The target is Mini-ribonuclease 3, a compact member of the RNase III family. The site in question is formed mostly by helices and their adjoining loops, and it mixes small and hydrophobic side chains with charged ones. The binder is a nanobody (VHH).

Target sequence: METNLIQLDELFHLENQDLRSYSPLTLAYIGDGIYELIIRTVLVRKGNCPVNQLHKKASSLVKAASQSAIMEVIEEKLTEEEHNIYRRGRNAHSPTMAKHATMADYRRATGFEALMGYLYLKGDYTRMLELVRMGIGEDRL

Starting nanobody: QLQLVESGGGLVQAGGSMRLSCAASRNSDLPFMGWHRQAPGKQRELVAKIFFGLTYYADSVKGRFTISRDNTKNTVYLQMNSLKVEDTAVYYCAAIRADDGEWYWGQGTQVTVSS

A model of the two together, with the target as the first chain:
Amino acid sequence: METNLIQLDELFHLENQDLRSYSPLTLAYIGDGIYELIIRTVLVRKGNCPVNQLHKKASSLVKAASQSAIMEVIEEKLTEEEHNIYRRGRNAHSPTMAKHATMADYRRATGFEALMGYLYLKGDYTRMLELVRMGIGEDRL
Amino acid sequence: QLQLVESGGGLVQAGGSMRLSCAASRNSDLPFMGWHRQAPGKQRELVAKIFFGLTYYADSVKGRFTISRDNTKNTVYLQMNSLKVEDTAVYYCAAIRADDGEWYWGQGTQVTVSS
Repeated sequence: METNLIQLDELFHLENQDLRSYSPLTLAYIGDGIYELIIRTVLVRKGNCPVNQLHKKASSLVKAASQSAIMEVIEEKLTEEEHNIYRRGRNAHSPTMAKHATMADYRRATGFEALMGYLYLKGDYTRMLELVRMGIGEDRL
Repeated sequence: QLQLVESGGGLVQAGGSMRLSCAASRNSDLPFMGWHRQAPGKQRELVAKIFFGLTYYADSVKGRFTISRDNTKNTVYLQMNSLKVEDTAVYYCAAIRADDGEWYWGQGTQVTVSS
């Protein structure tokens, strides 16, 4: 049960909104935050290490190249609905680009973050986590 | 600057085997090491990767290719078995460096599978 979402709506008096009304950059905005929360949670839960090491690992995982590496795996595994959200984010214009990322990586990262934001606001946490896990990889076959 | 050097490509008959190697020029922290390929007239595609200690294989190579890594040498290997003509491509080693979070690419090595 997603009790945290229920409590957030009640405590802050939030009303349901049509997810289709959010811009792709708005979806990417919240997706950036929730994806980083997931990564930090996994890293903390896998082992107790100094916070500066956690920061280095998390930083590399949340950068455009790493998000692009996730998309290389999951793009062909998306539903039609998920593909549409990803493409909207990928095609959204951004006035800012990371200095060392290629434009293609930056666009794919924005698409990935829009997809994560969409799934989060939809409450489909299982699917969100499945896609992240698939994109990073699986145990050796 | 980090450099990736591939070796091991060449010509092989269908059904044969080949092993590619890729060594990083420096002992860097590389959370991603893997292989992409580009066939003539096609877009570059991911073949296999080791990413934060977990592996991935493209569906087209599962069961035939094996990726492995020697962390002490920052070297990744791709063992390619049961090769098919459609595996013909330039194979590129790729890595993501933890310090800057950026991609680094090798020069590519040609693999040609003849029928």

All structures and binding effects here are computed rather than measured, and they may be mistaken. Residues are numbered sequentially along each chain, not by an antibody scheme. Each design makes one swap in the parent, meaning the best nanobody so far.

Consider serine in place of Arg97, in CDR3. Relative to the parent, predicted affinity is raised. The arginine has no stable partner, while the serine just grazes the target's Ser60, and the binder's neighbouring Ala98 now rests against the target's Lys56. Removing a long, positive side chain may let the loop settle closer to this lysine-rich surface. The swap is carried forward.

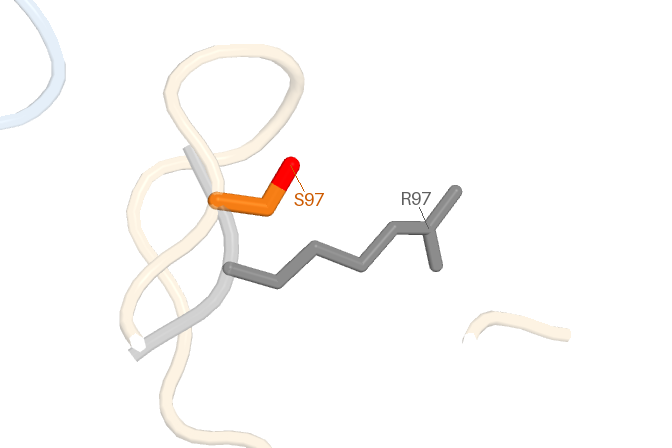
Serine (orange) in place of Arg97 (gray), with no target residue (blue in other close-ups) near enough to be drawn. In every panel, a dashed line is a polar contact in that particular model; the text counts only contacts that most of the models share.

The design with serine in place of Tyr56, in CDR2, set against the parent, is predicted to be a far weaker binder. The tyrosine lies against the target's Val73, and with serine no reliable binding arrangement emerges. A short, polar side chain probably cannot cover the valine as the ring does, so Tyr56 stays.

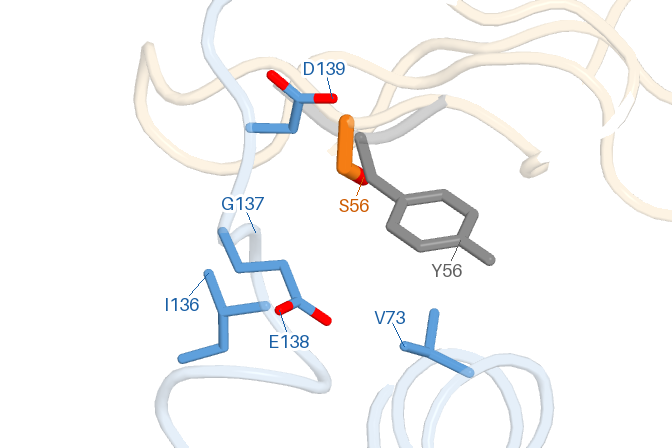
Serine in place of Tyr56, laid onto the parent's pose, with the target's Val73, Ile136 and Glu138.

All told, the design with alanine in place of Phe51, in CDR2, is expected to bind much more weakly. The parent's ring nestles among the target's Leu61, Ser66 and Ile136, whereas the variant cannot be placed with any certainty. A lone methyl group likely leaves this largely hydrophobic patch unfilled.

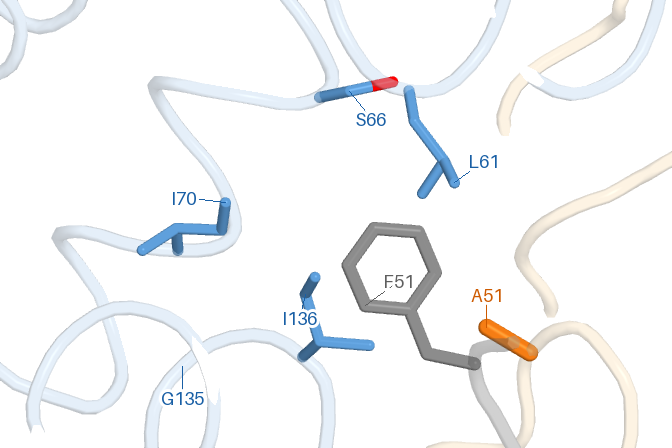
Alanine in place of Phe51, with the target's Leu61, Ser66, Ile70 and Ile136.

Summed up briefly, the prediction for glutamate in place of Asp100, in CDR3, is much worse. The aspartate is linked to the target's Lys63 by a hydrogen bond involving the backbone, and glutamate yields no dependable model of the complex. Since the charge is unchanged, the extra length may disturb the loop, though the contacts alone do not explain so large a loss.

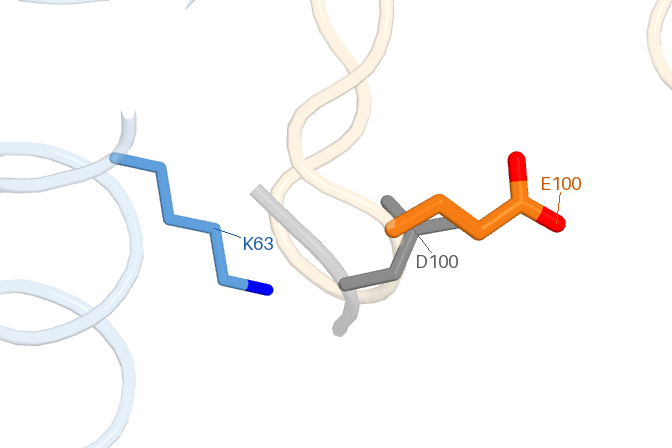
Glutamate in place of Asp100, beside the target's Lys63.

For modelled binding, glutamine in place of Asp29, in CDR1, is strongly detrimental. The aspartate only brushes the target's Lys57, yet without it the nanobody's position becomes uncertain. Its negative charge may attract nearby target lysines, something a neutral amide would do poorly.

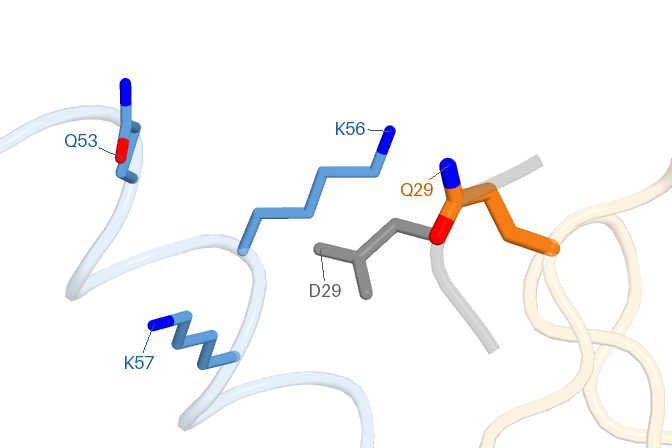
Glutamine in place of Asp29, with the target's Gln53, Lys56 and Lys57.

Consider valine in place of Pro31, also in CDR1. Computed affinity rises above the parent's. Proline makes only glancing contact with the target's Ser60, but valine presses against the target's Leu61, and the binder's framework His36 gains packing against the target's Glu72. A compact, branched hydrocarbon plausibly suits the leucine surface, and losing proline may also free the backbone. This design, with Val31 and Ser97, becomes the parent.

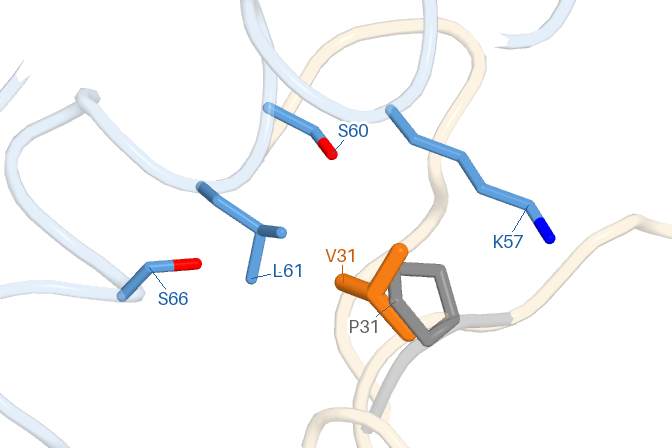
Valine in place of Pro31, with the target's Lys57, Ser60, Leu61 and Ser66.

Set against this parent, the design with proline in place of Phe51 is predicted to be a much weaker binder. Phenylalanine here touches the target's Leu61, Ser66, Ala69 and Ile136, and proline gives no convincing complex. Its small ring probably cannot span that patch, and it may distort the CDR2 backbone too.

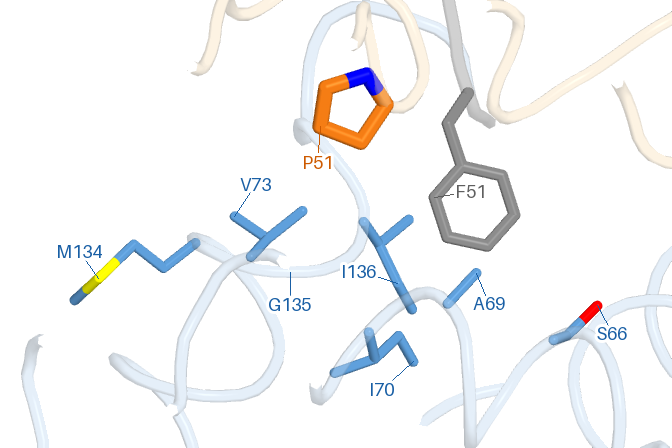
Proline in place of Phe51, with the target's Ser66, Ala69, Ile70 and Ile136.

Overall, the design with tyrosine in place of Leu54, in CDR2, is modelled as binding far more weakly. Leucine fits against the target's Arg133, Ile136 and Gly137, while the tyrosine variant finds no clear position. The longer, rigid ring and its hydroxyl may be hard to accommodate so near the target's backbone.

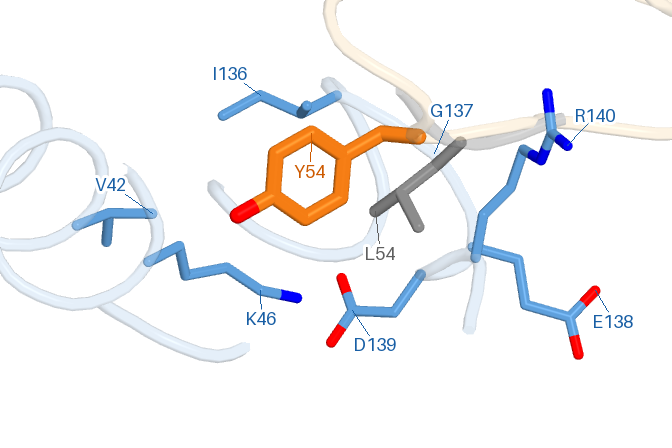
Tyrosine in place of Leu54, with the target's Val42, Lys46 and Ile136 through Arg140.

In short, the forecast for alanine in place of Ile96, in CDR3, is much worse. Isoleucine sits on the target's Ala65, and trimming it leaves the binding mode unresolved. Because that target residue is so small, the binder presumably has to supply the bulk that brings the surfaces together.

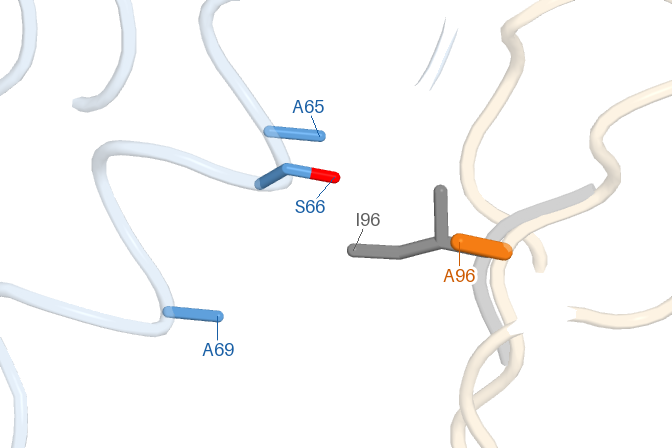
Alanine in place of Ile96, laid onto the parent's pose, with the target's Ala65, Ser66 and Ala69.

For predicted binding, leucine in place of Ile96 is highly detrimental. The parent's contact with the target's Ala65 gives way to a complex too uncertain to interpret. Leucine matches isoleucine in size but branches one carbon farther from the backbone. Together with the alanine result, this suggests that the position needs a particular shape as well as bulk.

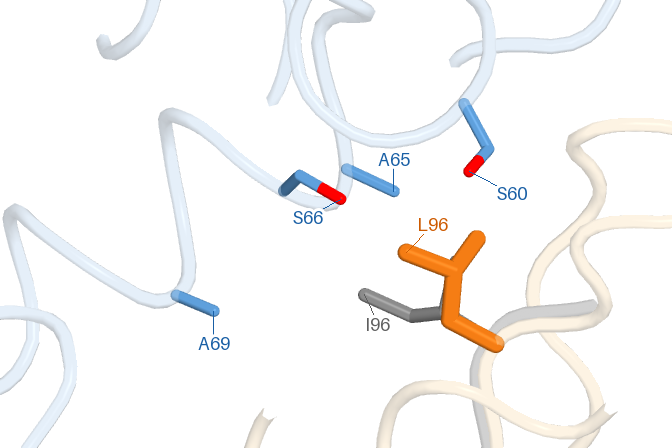
Leucine in place of Ile96, laid onto the parent's pose, with the target's Ser60, Ala65, Ser66 and Ala69.

Consider isoleucine in place of Phe51. Relative to the parent, expected affinity is sharply lowered. No trustworthy arrangement replaces the ring's contacts with the target's Leu61, Ser66, Ala69 and Ile136. Since alanine, proline and isoleucine all fall well short, a nonpolar side chain seems insufficient without the reach and flat face of the aromatic ring.

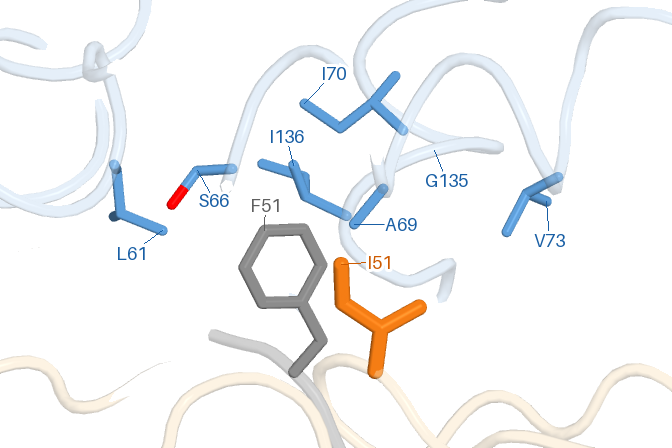
Isoleucine in place of Phe51, with the target's Leu61, Ser66, Ala69 and Ile136.

The design with serine in place of Ala98, in CDR3, set against the parent, is predicted to be a roughly equivalent binder. Either residue leans on the target's Lys56, so the added hydroxyl appears to be tolerated without contributing much. The parent keeps its alanine.

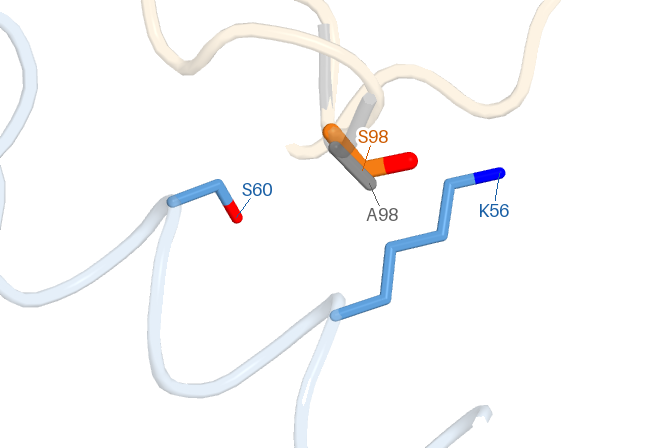
Serine in place of Ala98, with the target's Lys56 and Ser60.

All told, the design with isoleucine in place of Leu54 is computed to bind much more weakly. Leucine meets the target's Arg133, Ile136 and Gly137, but its isomer produces no well-defined complex. With tyrosine also disfavored, the likely requirement is a close steric fit, upset by either a larger side chain or a shifted branch.

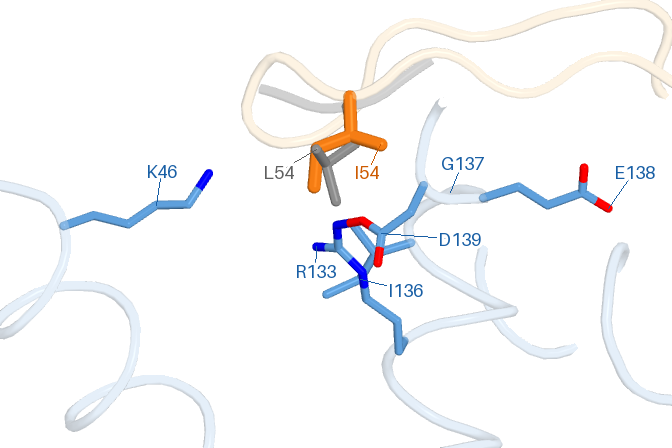
Isoleucine in place of Leu54, with the target's Arg133, Ile136, Gly137 and Asp139.

Put briefly, histidine in place of Val31 is predicted to be far worse. Valine lies against the target's Leu61, and with histidine the nanobody has no assured placement. The imidazole is larger and more polar than either valine or the original proline, and is probably a poor match for this hydrophobic spot.

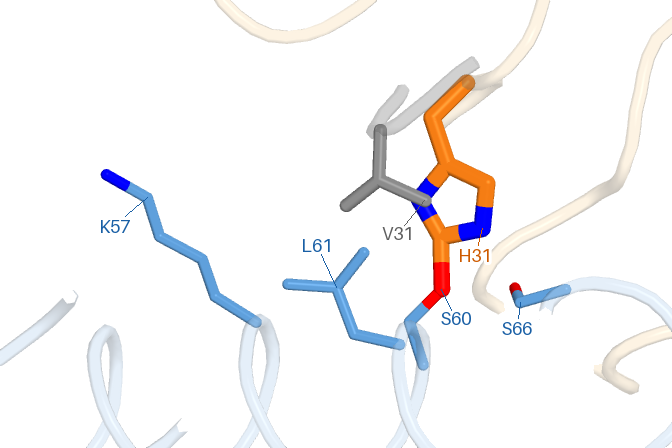
Histidine in place of Val31, with the target's Lys57, Ser60, Leu61 and Ser66.

For modelled binding, leucine in place of Phe52, in CDR2, is beneficial. Phenylalanine touches the target's Val42, Leu43, Leu61 and Ile136. Leucine retains the target's Leu61 and Ile136 as partners but exchanges the others for its Lys46, whose hydrocarbon stem can offer a nonpolar surface. The smaller side chain may seat the loop more comfortably, although the contacts do not make the reason plain. The swap joins Val31 and Ser97 in the parent.

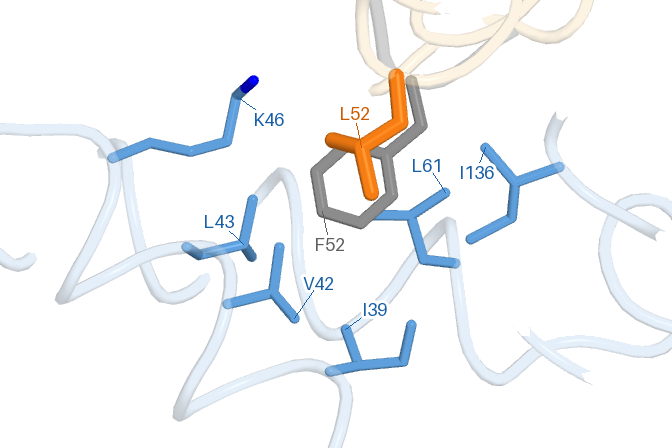
Leucine in place of Phe52, with the target's Val42, Leu43, Lys46, Leu61 and Ile136.

Consider isoleucine in place of Trp103, in CDR3. Predicted affinity falls far below the parent's. Tryptophan covers the target's Ala65 and Ala69, while the isoleucine variant cannot be positioned reliably. These alanines, one helical turn apart, likely form a shallow surface that a broad indole covers better than a short, branched chain. Trp103 stays.

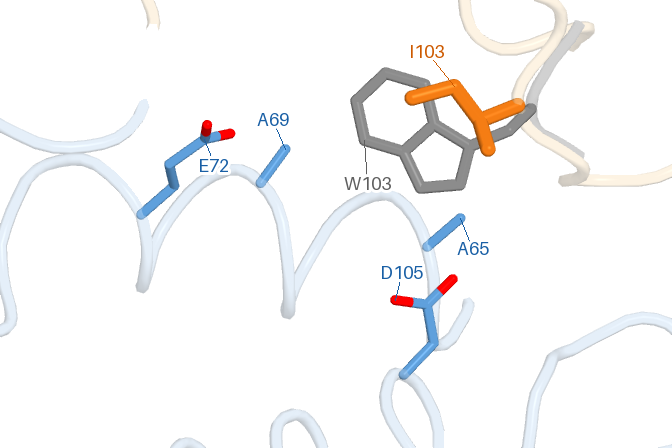
Isoleucine in place of Trp103, with the target's Ala65, Ala69, Glu72 and Asp105.

The best design overall carries valine in place of Pro31, leucine in place of Phe52 and serine in place of Arg97. It is predicted to bind far better than the starting nanobody, and its interface is modelled with confidence.

Final nanobody: QLQLVESGGGLVQAGGSMRLSCAASRNSDLVFMGWHRQAPGKQRELVAKIFLGLTYYADSVKGRFTISRDNTKNTVYLQMNSLKVEDTAVYYCAAISADDGEWYWGQGTQVTVSS

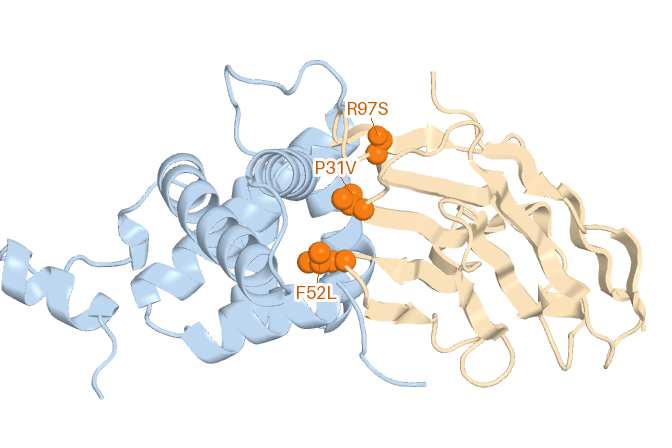
The whole final complex, with the target in pale blue, the binder in pale orange and the side chains of its Val31, Leu52 and Ser97 as orange spheres.

Against this target, the predictions favor closely fitted hydrophobic side chains over two neighbouring areas. Around the target's Leu61 and Ile136, they favor a binder with compact Val31, aromatic Phe51, and leucines at positions 52 and 54. Along the target helix bearing Ala65, Ala69 and Val73, they favor the binder's beta-branched Ile96 and the broad rings of Trp103 and Tyr56.

Around this core, the preferred binder keeps aspartate at positions 29 and 100, near target lysines, and has small residues at 97 and 98, with serine preferred to arginine at the former. The model also shows hydrogen bonds from the binder's His36 to the target's Glu72, from the binder's Lys49 to the target's backbone at Ala69 and Gly135, and between the backbones of binder Thr55 and target Glu138. Salt bridges join the binder's Lys62 and Asp99 to the target's Glu138 and Lys56, respectively. No swap tests these links, so their importance is less certain.

The predictions argue against replacing the binder's aromatic residues at 51, 56 and 103 with smaller ones, putting bulky polar rings at 31 or 54, neutralizing Asp29 or lengthening Asp100. They also caution against assuming that a conservative swap is safe: at positions 54 and 96, merely exchanging leucine and isoleucine carries a large predicted cost.